User: The target is a histidine phosphatase family protein from the Terrabacteria group.
Target sequence: MKTIVLMRHAKSDWGAQYESDFQRPLNTRGLRDAPVMAAFLARHKLLPAMVVTSPAQRARVTADYVVREDMFSGELIEDDRIYLASATMLLDVVHDLPEAIDSVMLVGHNPGMEDLISTLSGGVVRMPTAAIASLRLHTDAWADVQPGSAHLQWLVKPKILR
Starting nanobody, numbered sequentially: QVQLVESGGGLVQAGGSLRLSCAASGSNVRFGAMGWYRQAPGKERELVAAIDTYYSQRYYADSVKGRFTISRDNAKNTVYLQMNSLKPEDTAVYYCAAASLYTDDEYWGQGTQVTVSS

Co-folded model of the target and the binder:
Amino acid sequence: MKTIVLMRHAKSDWGAQYESDFQRPLNTRGLRDAPVMAAFLARHKLLPAMVVTSPAQRARVTADYVVREDMFSGELIEDDRIYLASATMLLDVVHDLPEAIDSVMLVGHNPGMEDLISTLSGGVVRMPTAAIASLRLHTDAWADVQPGSAHLQWLVKPKILR
Amino acid sequence: QVQLVESGGGLVQAGGSLRLSCAASGSNVRFGAMGWYRQAPGKERELVAAIDTYYSQRYYADSVKGRFTISRDNAKNTVYLQMNSLKPEDTAVYYCAAASLYTDDEYWGQGTQVTVSS
Repeated sequence: MKTIVLMRHAKSDWGAQYESDFQRPLNTRGLRDAPVMAAFLARHKLLPAMVVTSPAQRARVTADYVVREDMFSGELIEDDRIYLASATMLLDVVHDLPEAIDSVMLVGHNPGMEDLISTLSGGVVRMPTAAIASLRLHTDAWADVQPGSAHLQWLVKPKILR
Repeated sequence: QVQLVESGGGLVQAGGSLRLSCAASGSNVRFGAMGWYRQAPGKERELVAAIDTYYSQRYYADSVKGRFTISRDNAKNTVYLQMNSLKPEDTAVYYCAAASLYTDDEYWGQGTQVTVSS
């Protein structure tokens, strides 16, 4: 049984001083919210076995809060395809996930995160920055995931947990 | 009412140091993160340094890494920015910001001028 956990990066800063979109950091609101969400996962024993993140700094730093939790013991890797990905591209990432791992988090961007939830489960949801959604897959293999093959287990956003 | 009050700005020679302080007063509001932004004339405001209050994880803009250090006094709701090896390009108004732990509110100070002469 496979579980995909989708996390939108925490709130970022919009200054003209950054050399590229990859360089945009979390702002003070994002730095407030990312650890709250990571602590939620740890407290309820919902930490994924693996994290795959967009290489954008705002996503990577968000993911770093998750993997720094003491109970996290898996790998963190970057996948360039997640950067500003469509739902179709995110699904390609899902198809390539290692079959030995049963719980994987993707850390990425909207609208692709919201669109992937809709594609996999039919649920129409809003994912504010730092929100996390968990989807239970009906397939036994990552490679077999297709539209409609999941249900949304839960979605949590920082405002609810503060 | 929450007020953030900056202090420690001023005029300094290139290569010098300043220590900025930002104290929260007038309320029992808890913060989830605090930080420093700056705005130079004709430029957009940028995040300089920030610290979360949960893990004390620190962030620094690339332009200040190794020269600036952010720290926090938990008991006083105070954040500091130690600014070493100052350069003329560090000249800006520095603003303290703090994000409420429990609400969507974000608080800003009035700013303190830092001027670095060559």

Expert: All structures and binding effects here are predicted from modelled interfaces, not measured.

User: Claim: the nanobody's Ser100→Arg mutant and the starting design bind about equally. True or false?

Expert: False; it is predicted to bind worse. Either residue at this CDR3 position makes a backbone hydrogen bond to target Arg32, but binder Asp52 loses its packing on target Pro35. Another positive charge near Arg32 may be unwelcome.

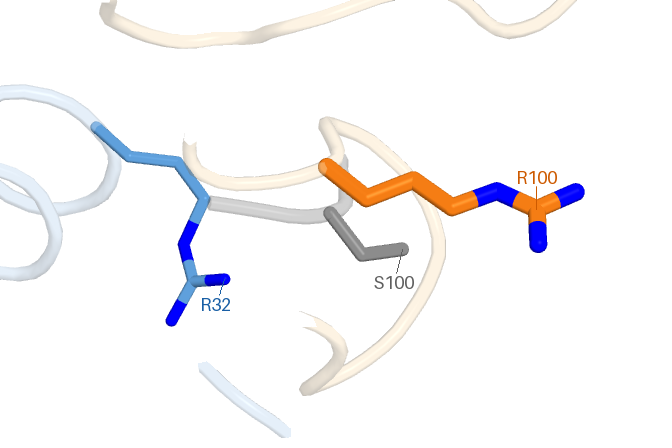
Ser100→Arg beside Arg32, with the old side chain gray, the new one orange and target residues blue. Only one of the repeated predictions is pictured each time, with dashes for its possible hydrogen bonds; the description keeps to bonds found in a majority of the models.

User: Is the interaction likely to be reinforced by Ser100→Asp with Thr103→Arg?

Expert: Yes, likely reinforced, and this becomes the running best. Both CDR3 positions keep their backbone hydrogen bonds to target Arg32, and Arg103 adds one to target Arg162. Aspartate may suit these positive surroundings, but neither substitution can be credited alone.

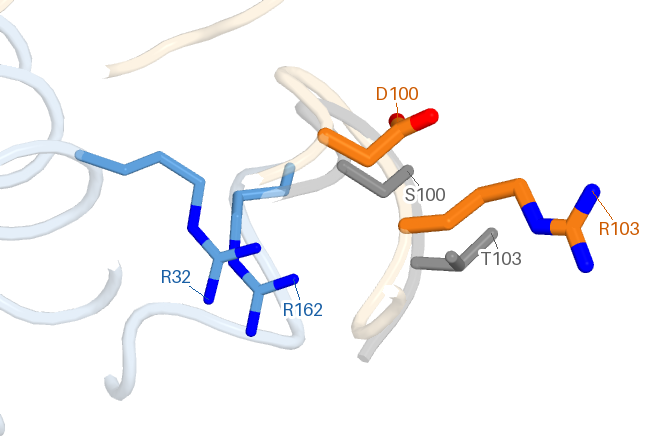
Ser100→Asp and Thr103→Arg with target Arg32 and Arg162.

User: Predict the consequence of Tyr54→Asn for target engagement.

Expert: Probably much weaker engagement. In CDR2, Tyr54 packs against the target's helical Pro35 and Ala39, whereas the mutant cannot be placed reliably. Asparagine may be too short to cover that nonpolar patch.

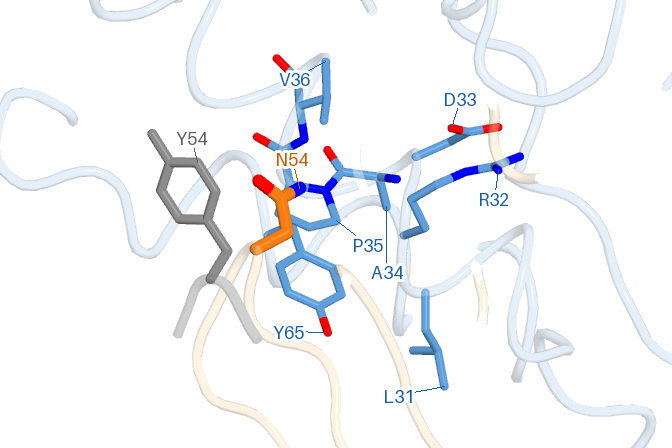
Tyr54→Asn laid onto the earlier pose, near target Arg32, Pro35 and Tyr65.

User: Should the Arg103→Glu mutant bind worse than the running best?

Expert: Yes, it is predicted to be worse. The backbone hydrogen bonds to target Arg32 and Arg162 persist, and binder Asp104 even gains packing on target Lys159. These contacts don't explain the loss, but adding negative charge near this positive patch seems not to help automatically.

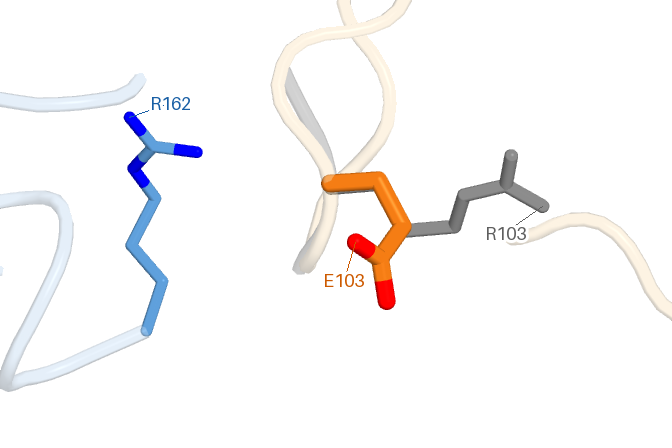
Arg103→Glu beside target Arg162.

User: Does Gln57→Tyr represent an improvement in binding?

Expert: Yes, a predicted improvement, and it is carried forward. Gln57 in CDR2 packs on target Tyr65 and hydrogen-bonds to target Arg68; tyrosine packs against both. A flat ring plausibly gains more from lying against these helical side chains than the hydrogen bond provided.

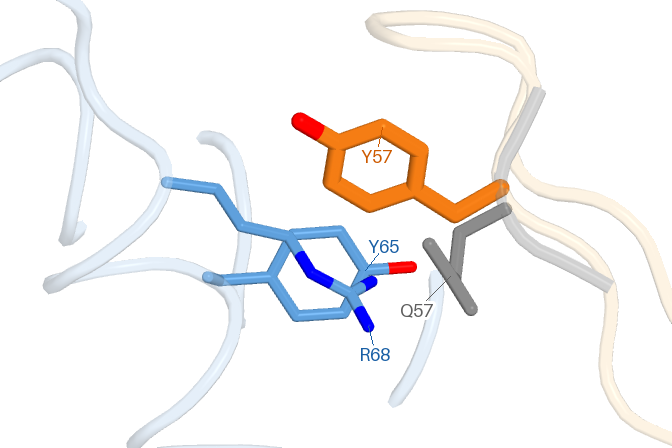
Gln57→Tyr with target Tyr65 and Arg68.

User: Claim: the Tyr102→Gly mutant and the running best bind about equally. True or false?

Expert: True, about equally in the predictions, so Tyr102 stays. Its backbone hydrogen bond to target Arg162 disappears, and glycine makes no lasting contact. Nearby in CDR3, Asp104 loses its backbone bond to target Arg29 and trades a salt bridge with target Lys159 for one with Arg32, perhaps compensating.

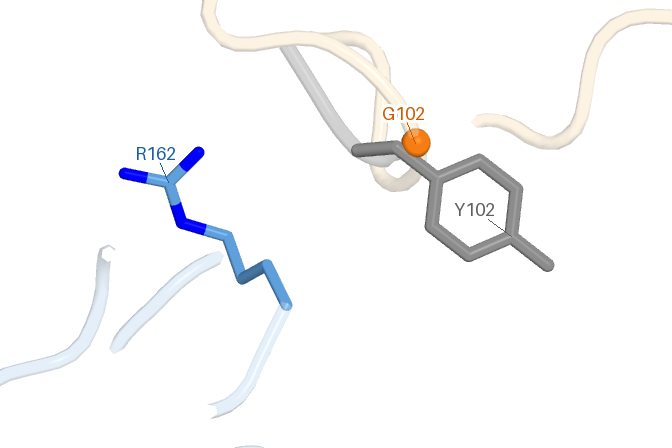
Tyr102→Gly beside target Arg162.

User: Is the interaction likely to be reinforced by Arg58→Thr?

Expert: No, likely left as is. Neither side chain at this CDR2 position touches the target consistently, which probably explains the indifference. The running best keeps Arg58.

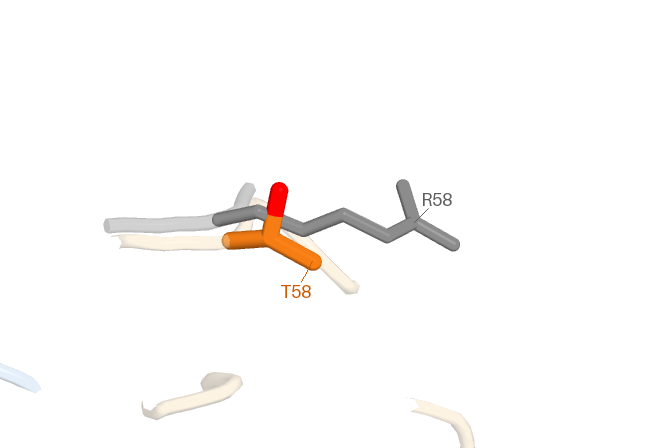
Arg58→Thr, with no target residue close enough to draw.

User: What should Ala33→Met do to target engagement?

Expert: Probably weaken it greatly. Ala33 in CDR1 nestles against Thr28, Leu31 and Arg32 on a target helix. With methionine, no dependable binding arrangement emerges, suggesting that the space fits a methyl group and little more.

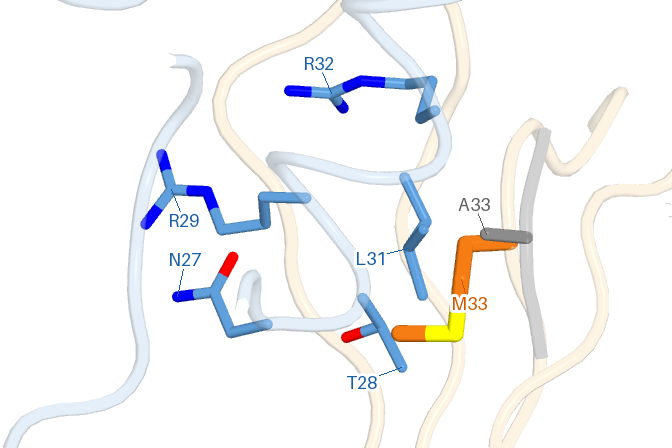
Ala33→Met laid onto the earlier pose, near target Thr28, Leu31 and Arg32.

User: Should Ala33→Leu with Asp104→Glu bind worse than the running best?

Expert: Yes, far worse by prediction, with no convincing placement on the target. Leucine may crowd the same snug spot as methionine. Glutamate keeps its charge but is longer, which could disturb Asp104's salt bridges with target Lys159 and Arg162 and its backbone bond to target Arg29. Their separate effects are unknown.

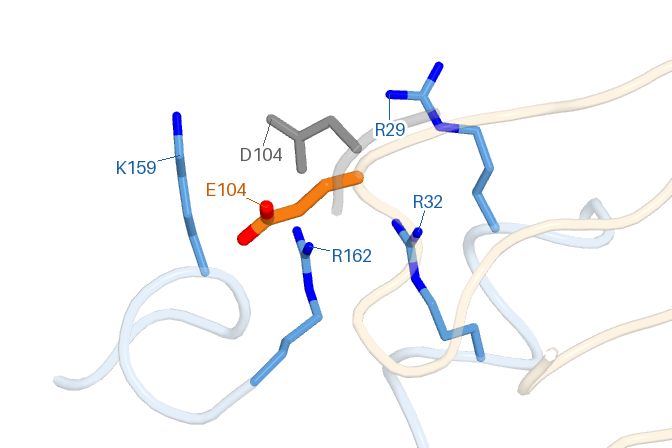
Asp104→Glu laid onto the earlier pose, near target Arg29, Arg32, Lys159 and Arg162.

User: Does Tyr57→Ile improve binding?

Expert: No, it is a predicted regression. Isoleucine still packs on target Tyr65 and Arg68, but its compact, branched side chain probably covers them less well than a flat ring.

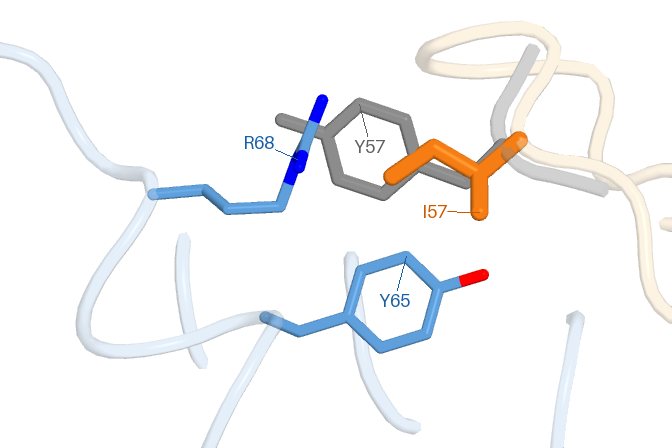
Tyr57→Ile with target Tyr65 and Arg68.

User: Claim: the Tyr57→Trp mutant and the running best bind about equally. True or false?

Expert: False; it is expected to bind worse. Tryptophan retains packing on target Tyr65 and Arg68 and also reaches target Asp64, but framework Tyr37 loses a hydrogen bond to target Thr28. The larger ring may shift the nanobody, so aromatic character alone seems insufficient.

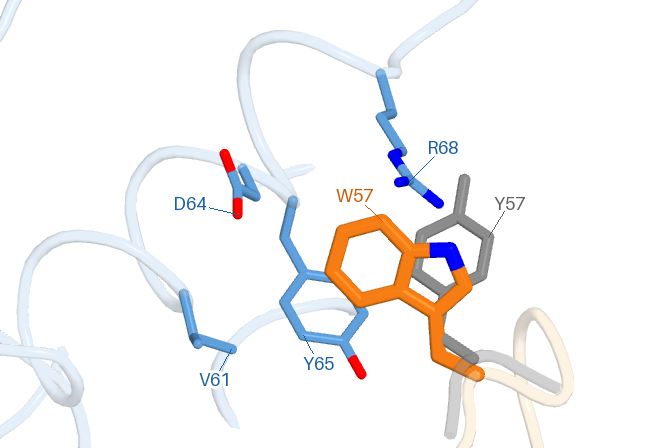
Tyr57→Trp among target Val61, Asp64, Tyr65 and Arg68.

User: Is the interaction likely to be reinforced by Tyr57→Leu with Asp100→Glu?

Expert: No, likely undermined. Leucine still packs on target Tyr65 and Arg68, and Glu100 keeps the backbone bond to target Arg32, but binder Asp52 no longer packs on target Pro35. Losing the ring would fit the isoleucine result, though either substitution could be responsible.

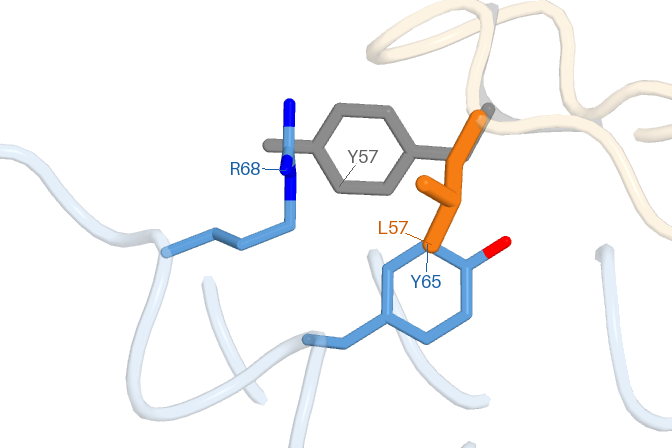
Tyr57→Leu with target Tyr65 and Arg68.

User: Predict the consequence of Asp104→Arg for target engagement.

Expert: Probably far weaker engagement; the mutant's position on the target becomes uncertain. Asp104 forms salt bridges with target Lys159 and Arg162, so reversing its charge presumably turns attraction into repulsion.

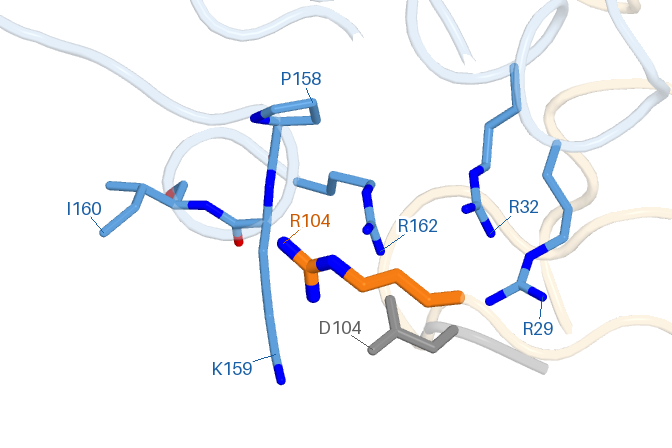
Asp104→Arg laid onto the earlier pose, near target Arg29, Arg32, Lys159 and Arg162.

User: Should the Gly35→Gln mutant bind worse than the running best?

Expert: Yes, it is predicted to be much worse, without a trustworthy docked structure. Gly35 in CDR1 only grazes target Thr28, but having no side chain may be what lets that helix approach. A residue with little contact can still matter by leaving room.

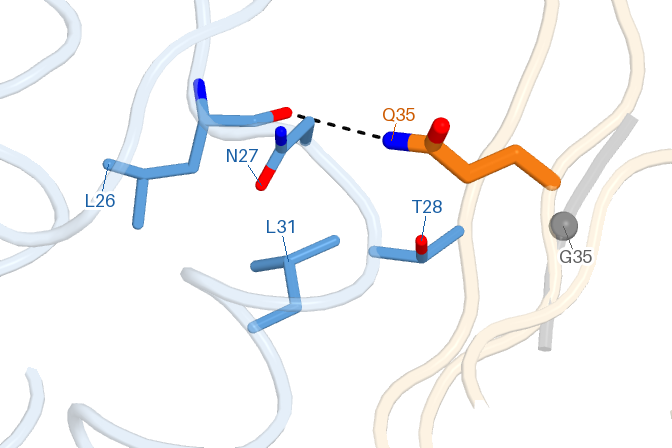
Gly35→Gln near target Leu26, Asn27, Thr28 and Leu31.

User: Does Tyr54→Arg represent an improvement in binding?

Expert: Yes, a predicted improvement, and it joins the running best. Arginine keeps the packing on target Pro35 but gives up Ala39. Its long carbon chain may provide coverage that asparagine could not.

Elsewhere, binder Leu47, Asp52 and Tyr55 gain packing on target Asp13, Leu31 and Arg68, respectively. Leu47 loses a backbone bond to target Tyr18, while binder Tyr57 and Ala99 stop packing on target Arg68 and Arg29. No single contact explains the gain.

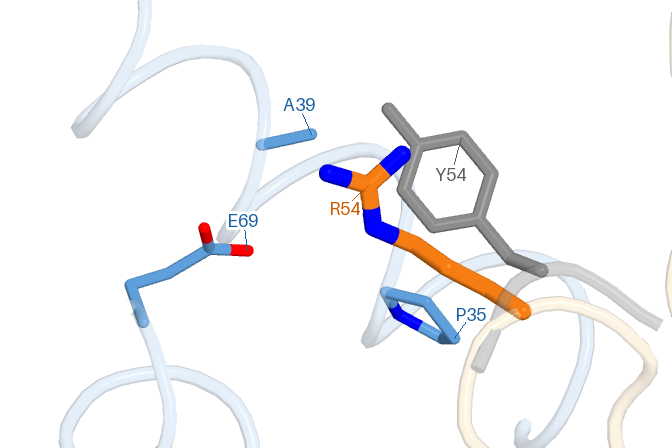
Tyr54→Arg with target Pro35, Ala39 and Glu69.

User: Claim: the Tyr55→Phe mutant and the running best bind about equally. True or false?

Expert: True, about equally as modelled, so Tyr55 stays. Removing this CDR2 hydroxyl costs the hydrogen bond to target Glu69, and both this residue and binder Asp52 lose packing on target Pro35. The ring still rests against target Tyr65 and Arg68, which appears to suffice.

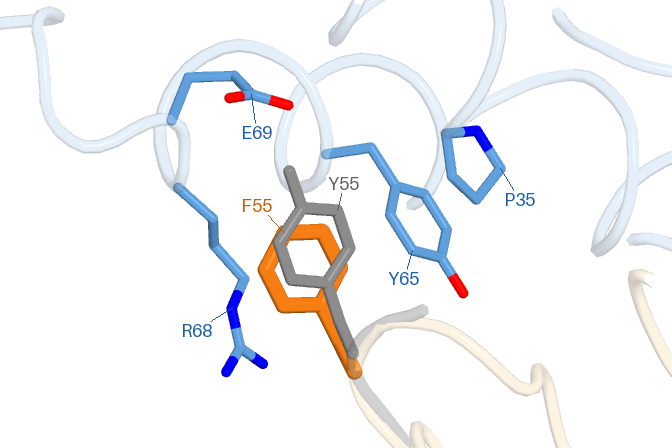
Tyr55→Phe among target Pro35, Tyr65, Arg68 and Glu69.

User: Is the interaction likely to be reinforced by Tyr55→Phe with Leu101→Val?

Expert: No, likely left as is, and neither is carried forward. The contacts change as with Phe55 alone. In CDR3, leucine and valine at 101 both just brush target Arg32 and Arg162, so shortening that side chain seems to matter little.

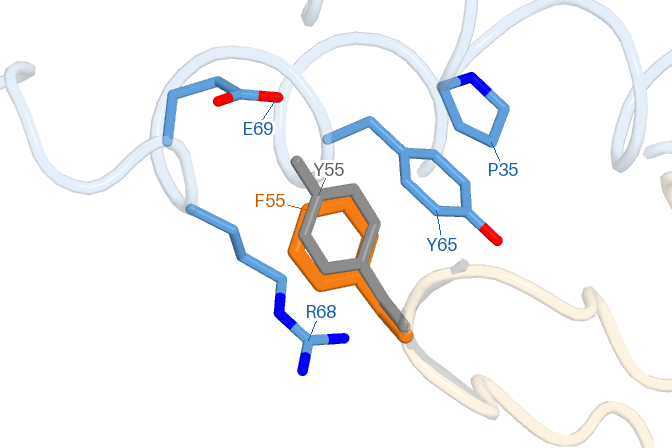
Tyr55→Phe from the double mutant, with target Pro35, Tyr65, Arg68 and Glu69.

User: Which design is best overall?

Expert: The one carrying Tyr54→Arg, Gln57→Tyr, Ser100→Asp and Thr103→Arg. It is predicted to bind far better than the starting nanobody, with a confidently modelled interface.
Final sequence: QVQLVESGGGLVQAGGSLRLSCAASGSNVRFGAMGWYRQAPGKERELVAAIDTRYSYRYYADSVKGRFTISRDNAKNTVYLQMNSLKPEDTAVYYCAAADLYRDDEYWGQGTQVTVSS

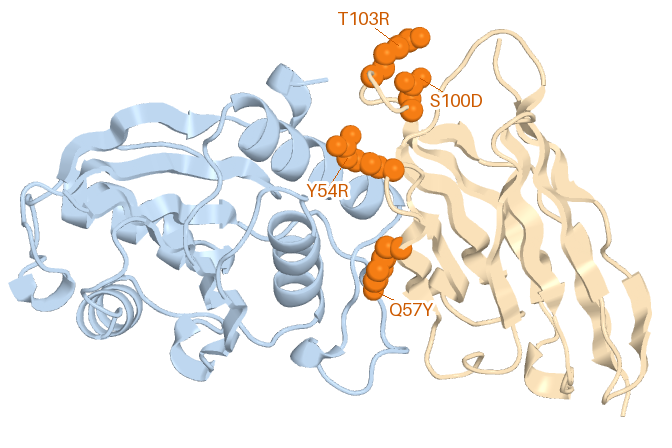
The whole final complex, with the target pale blue, the binder pale orange and side chains that differ from the start as orange spheres.

User: What does this target want from a binder?

Expert: The predictions favor small residues facing the target helix around Thr28, Leu31 and Arg32: keep binder Ala33 and Gly35, and avoid bulk there. Binder Tyr37 and Glu106 hydrogen-bond to target Thr28, and Glu106 forms a salt bridge with target Arg29, though neither was varied.

In CDR2, they favor packing around target Pro35 and Tyr65. Position 54 prefers arginine to tyrosine and fares badly with asparagine. Position 55 accepts tyrosine or phenylalanine. Position 57 prefers tyrosine, which in the final model packs on target Leu31, Val61 and Tyr65, over glutamine, isoleucine or tryptophan.

In CDR3, they favor Asp104 facing target Lys159 and Arg162, and the pair Asp100 and Arg103, which make backbone hydrogen bonds to target Arg32. Avoid arginine at 100 or 104 and glutamate at 103, since overall charge alone is a poor guide. Binder positions 58, 101 and 102 appear tolerant of the substitutions tried.